Nanobody design against a molybdopterin synthase sulfur carrier subunit

The target was the sulfur carrier subunit of molybdopterin synthase from Planctomycetota, or possibly one domain of it.

Target sequence: MPSTLLFFARARDLAGTDRARLEGPPPATVGELRRVLLDRYPALAPIAPHLLIAVNQAYAQDPDSIPDGAEIAVFPPVSGG

Starting nanobody (VHH) sequence: QVQLVESGGGLVQSGDSLRLSCTASGRISTFFLIGWYRQAPGKRRELVADIFKDGTTRYADSVKGRFTISRDNTKDTVYLQMNSLKPEDTAVYYCNAVDLKEKRDYWGKGTQVTVSS

A model of the two together, with the target as the first chain:
């Protein structure tokens, strides 16, 4: 099943959309997802390594797996000092 | 639908404290993430602090140790306690709330904080 991508705040601005579909099987992990997002949305480059990712309404870390058909929410990092 | 109203901004001196409030027209317990952003003249809007539904908090490095975010679900309000204010904290502060169930977010209109030296 396609996964749903939701973009918020600066991640939305850089992606150029508030939502999209991710066709085919999802990346195996959240860490791989970051690379997939950067490939599809190159304007995310300034923040891509530090994006906060939620999978099915739960905060997720890079080793976490992504279920088929997941809702993936993408948030900017907090600004560094 | 949901409205967010910020209050508590003002003009203060360096070293002073302010407490900002963000009150929602709906129940804040349903939001996945509520946060404070700020925008200084000529700069991009930046995330300052946020609080997750589970109570986990994040802070920008520039405000760690000085600012504290908290929420009161009975008053549908999120607070930003700002201590040891500096001129570089001068900005319009915006509340943002994320509703993942509805797949959208909401923004307040902002409140001005001005810190004079």
């Amino acid at each position: 099943m396609p996964s749903t991508l939701l973009f918020f705040a600066r991640a939305r601005d850089l992606a150029g959309t508030d939502r999209a579909r991710l066709e085919g099987p999802p990346p195996a992990t959240v860490g791989e997802l970051r690379r997939v997002l950067l490939d599809r949305y190159p304007a995310l480059a300034p923040i891509a390594p530090h994006l906060l990712i939620a999978v099915n309404q739960a905060y997720a870390q890079d080793p976490d797996s992504i279920p088929d058909g997941a809702e993936i929410a993408v948030f900017p990092p907090v600004s560094g000092g | 639908q949901v409205q967010l109203v910020e209050s508590g901004g003002g003009l203060v001196q360096s070293g002073d404290s302010l407490r900002l409030s963000c009150t929602a027209s709906g129940r804040i317990s349903t939001f996945f993430l509520i946060g404070w952003y700020r925008q200084a003249p000529g700069k991009r809007r930046e995330l300052v602090a946020d609080i997750f539904k589970d109570g986990t908090t994040r802070y920008a490095d520039s405000v760690k140790g000085r600012f504290t975010i908290s929420r009161d679900n009975t008053k549908d309000t999120v607070y930003l306690q700002m201590n040891s204010l500096k001129p570089e904290d001068t900005a319009v502060y915006y509340c943002n709330a994320v509703d993942l169930k509805e797949k959208r977010d909401y923004w307040g209109k902002g409140t001005q904080v001005t810190v004079s030296s």

The site lay across target strands bearing Leu6, Phe8, Leu52, Ala54, Ala73 and Phe75. Around this hydrophobic face were the charged Arg10, Arg12, Arg19 and Glu71, a loop containing Gln57 to Tyr59, and a tail running from Pro76 to Gly81. Residues are numbered sequentially along each chain, without an antibody numbering scheme. All structures and effects on binding described here were computed, and none was measured.

The first variant, V98I/L100N/D105M in CDR3, was predicted to impair binding severely. In the starting design, binder Val98 rested against target Phe8 and Phe75, Leu100 against target Phe8, Gln57 and Ala73, and Asp105 formed a salt bridge with target Arg12. The variant could not be placed reliably on the target. Added bulk, a polar amide on a hydrophobic surface and the lost charge could each have contributed. The starting design remained the parent sequence, meaning the best design so far and the basis for the next variant.

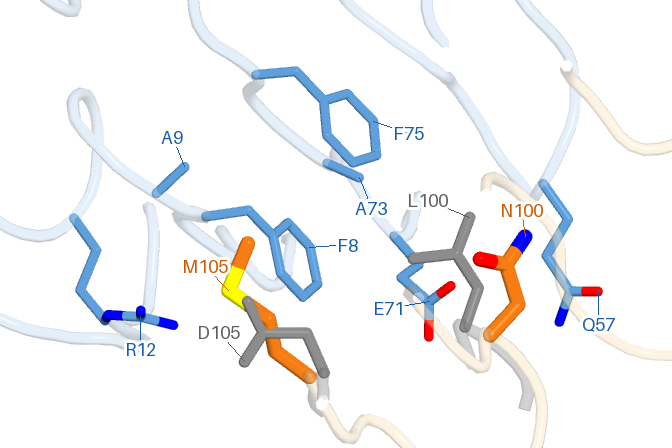
L100N and D105M laid onto the parent pose near target Phe8, Arg12 and Gln57, with old side chains in gray, new ones in orange and target residues in blue. Only one of the repeated predictions is pictured each time, with dashes for its possible hydrogen bonds; the discussion ignores those that don't recur across predictions.

Computed binding also went far down with F32Y/F52K/V98F. Binder Phe32 in CDR1 had touched target Ala54, Gln57 and Phe75, while Phe52 in CDR2 had touched target Leu52. No dependable complex emerged, so the effects of a new hydroxyl at 32, a charge at 52 and a large ring at 98 could not be separated.

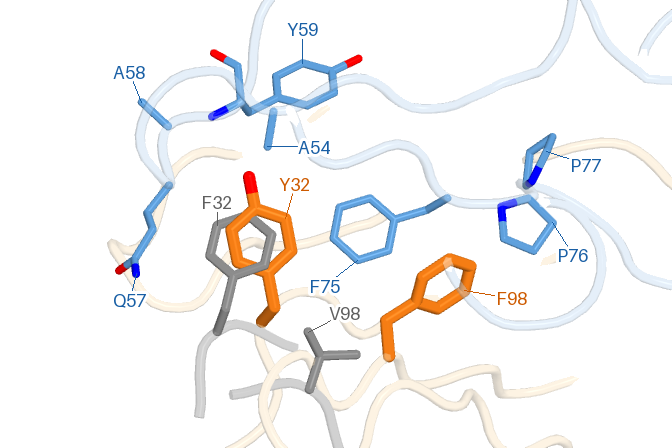
F32Y and V98F beside target Ala54, Gln57, Tyr59 and Phe75.

R58M, in CDR2, was predicted to improve binding. The arginine had lain against target Leu52 and Val78, whereas the methionine lay against target Leu52 and Tyr59. A flexible, uncharged side chain plausibly suited these aliphatic and aromatic neighbors. This variant became the parent sequence.

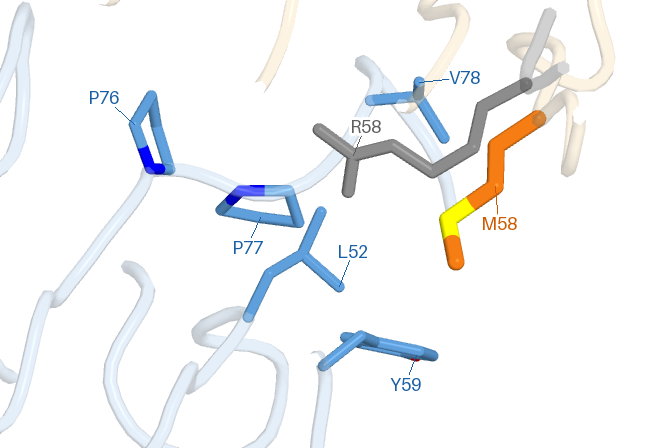
R58M among target Leu52, Tyr59 and Val78.

The CDR3 pair L100K/K101R was predicted to weaken binding greatly. Binder Leu100 had covered target Phe8, Gln57 and Ala73, while Lys101 only grazed target Gln57. The variant had no trustworthy bound arrangement. The cost of burying a lysine on the hydrophobic face is a reasonable explanation, although that mutation was not tested alone.

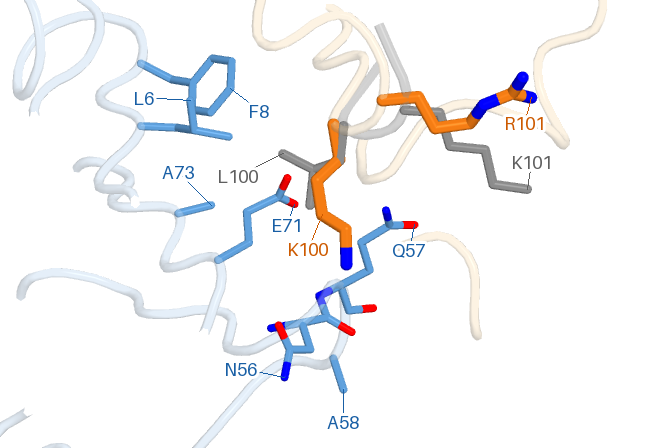
L100K and K101R laid onto the parent pose near target Phe8, Gln57 and Ala73.

F32W on its own was predicted to be highly damaging. In the parent sequence, binder Phe32 fitted among target Ala54, Gln57, Ala58 and Phe75, but with tryptophan the binder's placement became uncertain. Aromatic character was evidently insufficient, and the larger indole may not have matched the space.

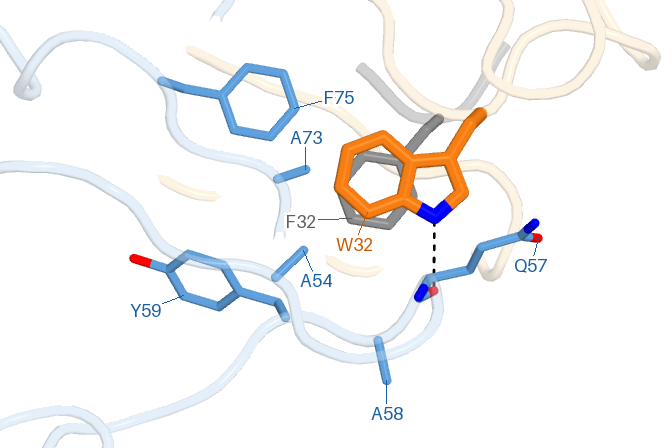
F32W beside target Ala54, Gln57, Ala58 and Phe75.

With F52I/K53Y/M58R in CDR2, computed binding went up. Binder Phe52 had by then been touching only target Tyr59, and Ile52 reached both target Leu52 and Tyr59. Binder Lys53 had lacked a consistent partner, whereas Tyr53 leaned on target Ala58 and hydrogen-bonded to the backbone of target Tyr59. The restored Arg58 kept target Leu52, exchanged target Tyr59 for Val78 and made a hydrogen bond to the backbone of target Pro76.

Binder Phe32 also gained contact with target Leu52 and Tyr59, suggesting a closer fit across this end of the site. All three mutations were carried forward. None could take the credit alone, and the result did not establish arginine as preferable to methionine at 58.

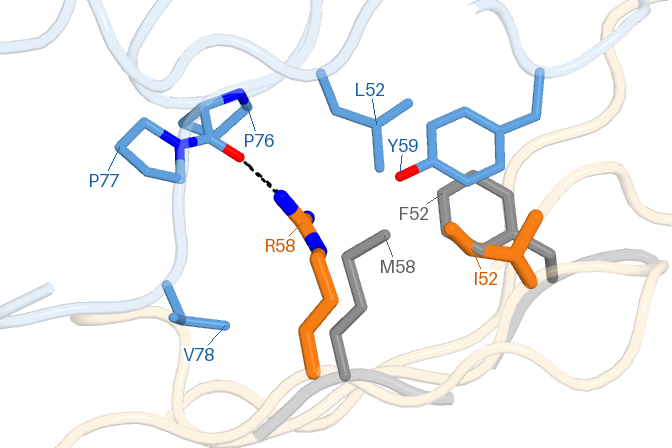
M58R and F52I near target Leu52, Tyr59, Pro76 and Val78.

K103R/D105E, which conserved both charges in CDR3, was predicted to strengthen binding. Like the lysine, binder Arg103 touched target Leu6 and formed a salt bridge with target Glu71, though a backbone hydrogen bond with target Arg19 gave way to a close approach of positive charges. Binder Glu105 kept the contact with target Phe8 and the salt bridge with target Arg12, and added a hydrogen bond to the backbone of target Ala9. Glutamate's extra methylene may have supplied the reach for this. The two mutations entered the parent sequence together.

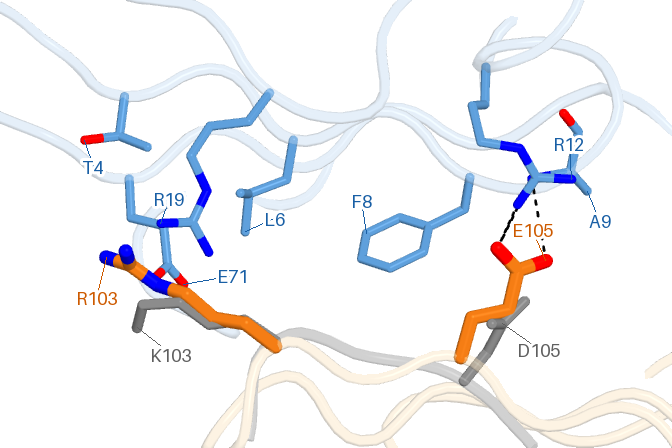
K103R and D105E with target Leu6, Phe8, Ala9, Arg12, Arg19 and Glu71.

The single mutation V98M was predicted to impair binding heavily. Methionine still met target Phe8 and Phe75, as valine had, and the losses appeared in the binder's framework. There, Tyr37 lost contact with target Ala9, and Leu47 lost its backbone hydrogen bond with target Ser79. The longer side chain may have shifted the binder enough to loosen these other contacts while keeping its own.

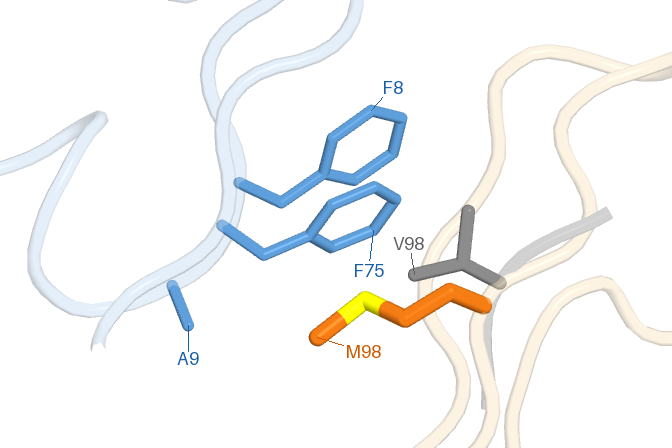
V98M against target Phe8, Ala9 and Phe75.

Computed binding fell sharply with F32I/L100F. Binder Phe32 had spanned target Leu52, Ala54, Gln57, Tyr59 and Phe75, and Leu100 had met target Phe8, Gln57, Ala73 and Phe75. Both replacements were hydrophobic, yet no convincing complex was obtained, which suggests that shape mattered at one or both positions.

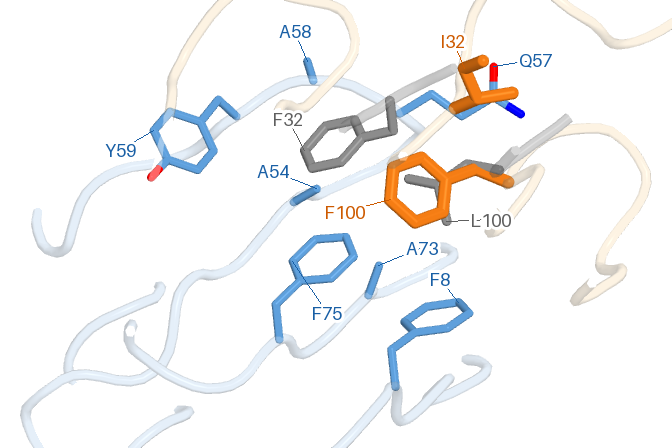
L100F and F32I near target Phe8, Ala54, Gln57 and Phe75.

I52H/Y53L/T56P in CDR2 was predicted to be very damaging. Binder His52 touched and hydrogen-bonded to target Tyr59 but lacked isoleucine's contact with target Leu52. Binder Tyr53 had held target Ala58 and Tyr59, and Thr56 had touched target Tyr59, but neither Leu53 nor Pro56 made a lasting contact. Binder Phe32 also parted from target Leu52, and Glu46 from target Ser79. The new hydrogen bond apparently could not offset these wider losses.

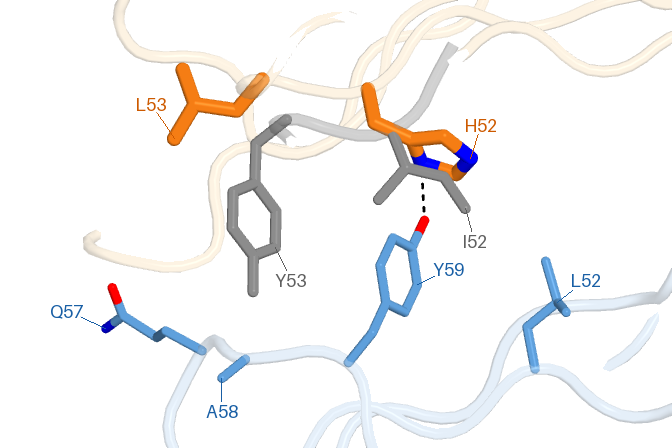
I52H and Y53L beside target Leu52, Ala58 and Tyr59.

L33I/R58Y/Y59F, spanning CDR1 and CDR2, was predicted to weaken binding substantially, and the binder adopted a different pose. Binder position 33 moved from target Phe75 to Ala9 and Pro76. Position 58 left target Leu52 and the Pro76 backbone to lie against target Arg10. The binder's own Tyr59 had only brushed target Val78, and Phe59 had no regular partner. The new contacts probably reflected the overall displacement more than any local preference.

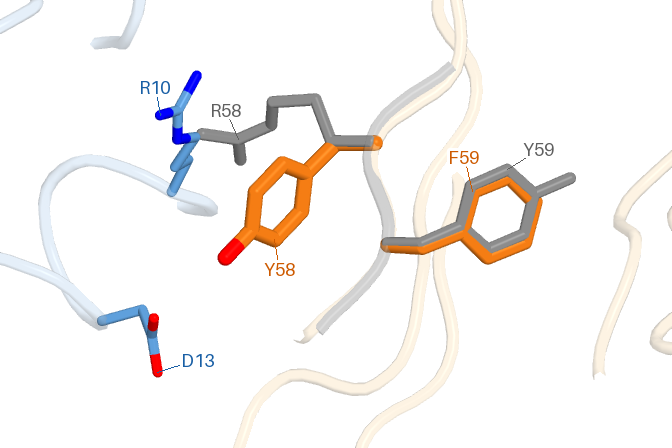
R58Y and Y59F near target Arg10 and Asp13, with the parent binder laid onto the variant's pose.

For F32M, computed binding went down steeply. The phenylalanine ring had linked target Leu52, Ala54 and Phe75 on the strands with Gln57 and Tyr59 in the loop, and the methionine variant had no well-defined pose. Taken with F32W, this suggested a need for the particular size and flat shape of a phenyl ring.

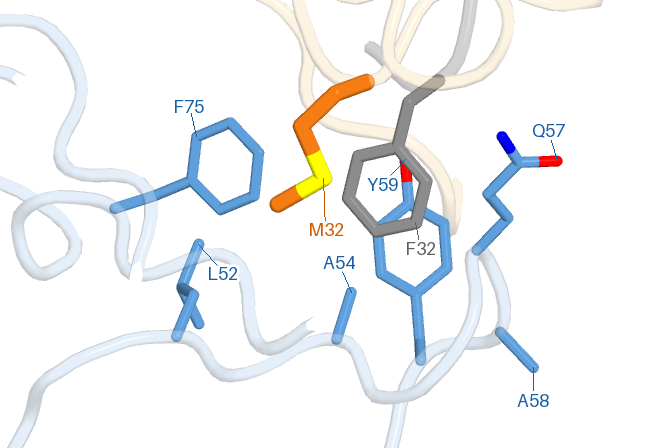
F32M among target Leu52, Ala54, Gln57, Tyr59 and Phe75.

Y53R/D54I in CDR2 was predicted to impair binding strongly. Binder Arg53 kept neither the tyrosine's packing against target Ala58 and Tyr59 nor its hydrogen bond to the target backbone. Binder Ile54 settled against target Tyr59, which the aspartate had scarcely reached, but framework Glu46 and Leu47 lost hydrogen bonds with target Ser79. The added hydrophobic contact seemed a poor exchange for those lost at the target's loop and tail.

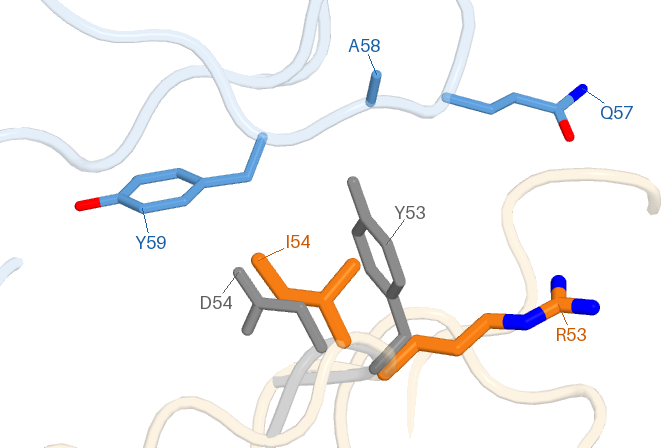
Y53R and D54I beside target Gln57, Ala58 and Tyr59.

In CDR1, L33K was predicted to be severely damaging. Binder Leu33 had rested on target Phe75, and the lysine variant could not be positioned with confidence. A charged amine at this spot would probably have given up water without finding a compensating partner.

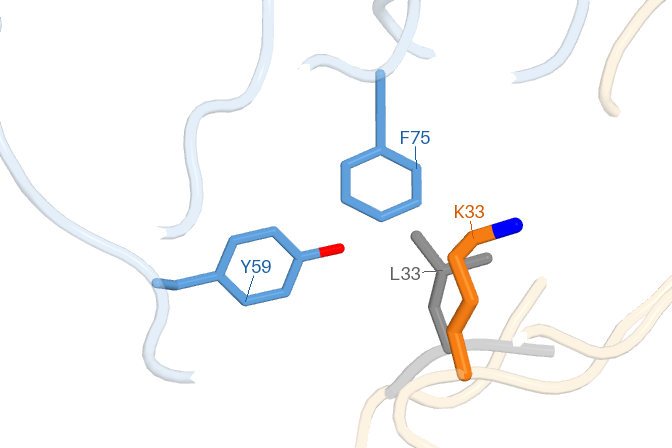
L33K near target Tyr59 and Phe75.

The charge reversal R103E was predicted to weaken binding, though less drastically. Binder Glu103 retained the contact with target Leu6 and formed a salt bridge with target Arg19, but now sat near the like charge of target Glu71, arginine's former partner. Either charge therefore met both attraction and repulsion. The result suggested that pairing with Glu71 was worth more, although the contacts alone did not show why.

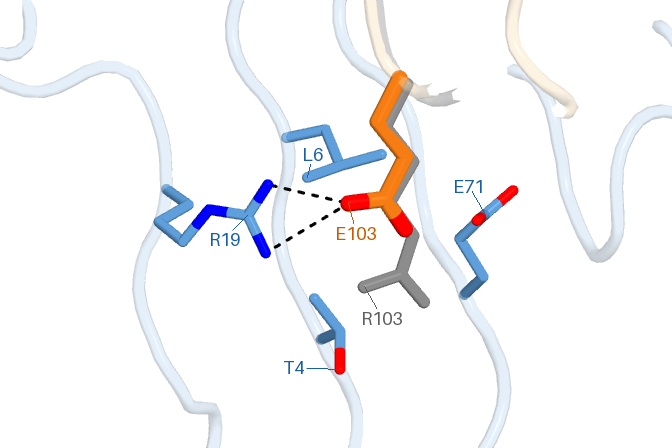
R103E with target Leu6, Arg19 and Glu71.

I52M/R103Y brought a large drop in computed binding. Binder Ile52 had bridged target Leu52 and Tyr59, and Arg103 had touched target Leu6 while pairing with Glu71. Tyrosine could not provide that salt bridge, and methionine lacked isoleucine's compact branching, but without a reliable pose the cause remained unresolved.

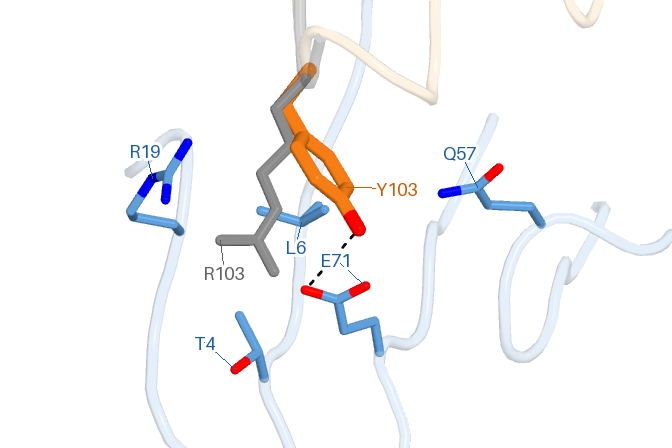
R103Y near target Leu6, Arg19 and Glu71.

R58S/Y59I was predicted to impair binding greatly and yielded no credible bound structure. Serine was probably too short to reach target Leu52, which both arginine and methionine had touched, or to copy arginine's hydrogen bond to the target Pro76 backbone. Binder Tyr59 had made only marginal contact with target Val78, but its replacement might have affected the nanobody's own structure.

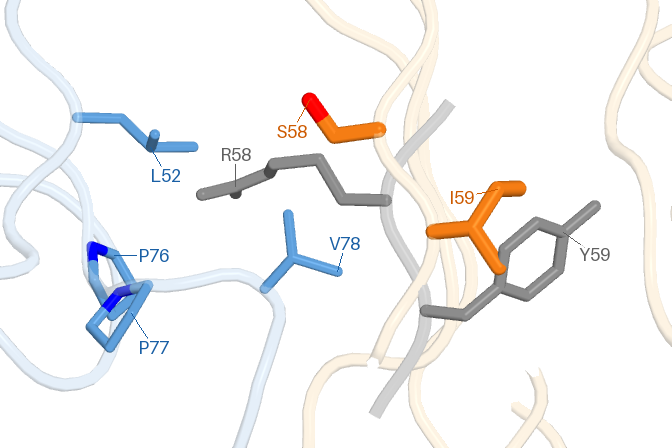
R58S and Y59I near target Leu52, Pro76 and Val78.

Computed binding went far down with Y53K/R58K/E105D, and the binding mode was left uncertain. The replaced binder residues Tyr53, Arg58 and Glu105 had hydrogen-bonded to the target backbone at Tyr59, Pro76 and Ala9, respectively, so losing those bonds together may have been costly. Lys53 and Asp105 had both been compatible with a defined pose in earlier designs, which cast suspicion on Lys58 or on the combination without isolating either.

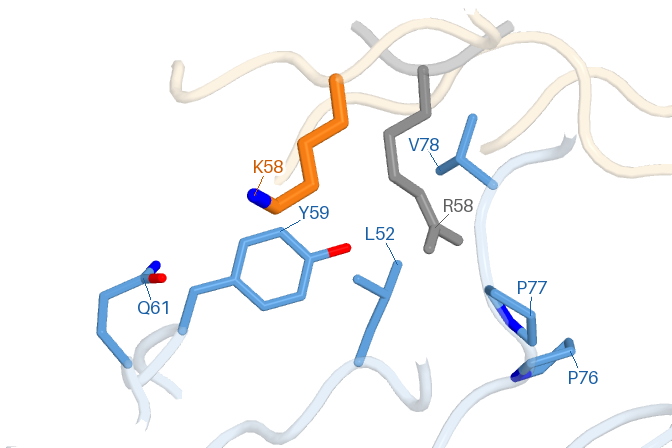
R58K beside target Leu52, Tyr59, Pro76 and Val78.

The best design overall was the parent sequence established by K103R/D105E. It differed from the start by F52I/K53Y/K103R/D105E, with position 58 back at its original arginine. Its predicted binding was much stronger than that of the starting design, and its interface was modelled with moderate confidence.

Final nanobody sequence: QVQLVESGGGLVQSGDSLRLSCTASGRISTFFLIGWYRQAPGKRRELVADIIYDGTTRYADSVKGRFTISRDNTKDTVYLQMNSLKPEDTAVYYCNAVDLKERREYWGKGTQVTVSS

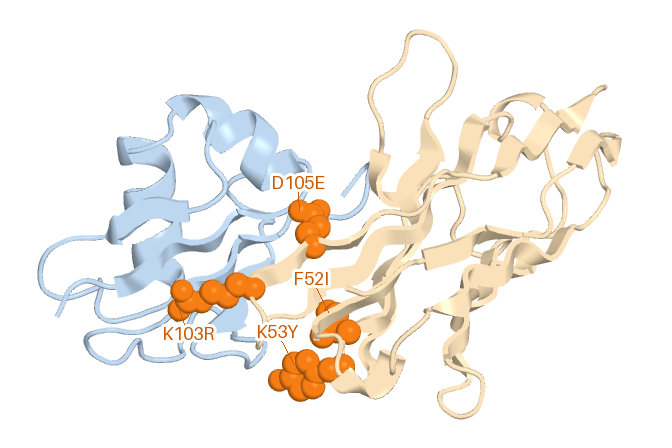
The whole final complex, with the target in pale blue, the binder in pale orange and the side chains of F52I/K53Y/K103R/D105E as orange spheres.

On this target, the predictions favored a closely fitted hydrophobic center. Binder Phe32 lay between the target's strands and its Gln57 to Tyr59 loop, Leu33 sat on target Phe75, and the small, branched Val98 joined Leu100 over target Phe8 and Phe75. In CDR2, the favored combination was a branched aliphatic residue at 52 against target Leu52 and Tyr59, a tyrosine at 53 reaching the target loop's backbone, and a long side chain at 58, arginine in the final setting. In CDR3, it was a positive residue at 103 facing target Glu71 and a glutamate at 105 reaching target Arg12 and Ala9.

The predictions argued against tryptophan or methionine at binder position 32, lysine at 33, a longer side chain at 98 and a negative charge at 103, each on the evidence of a single mutation. Replacements of Leu100, Ile52 or Tyr53 were also disfavored, though only in combination with other mutations. Finally, the favored designs kept binder framework residues Glu46 and Leu47 engaged with Ser79 in the target's tail, an attachment that several variants with much weaker predicted binding had partly lost through mutations elsewhere.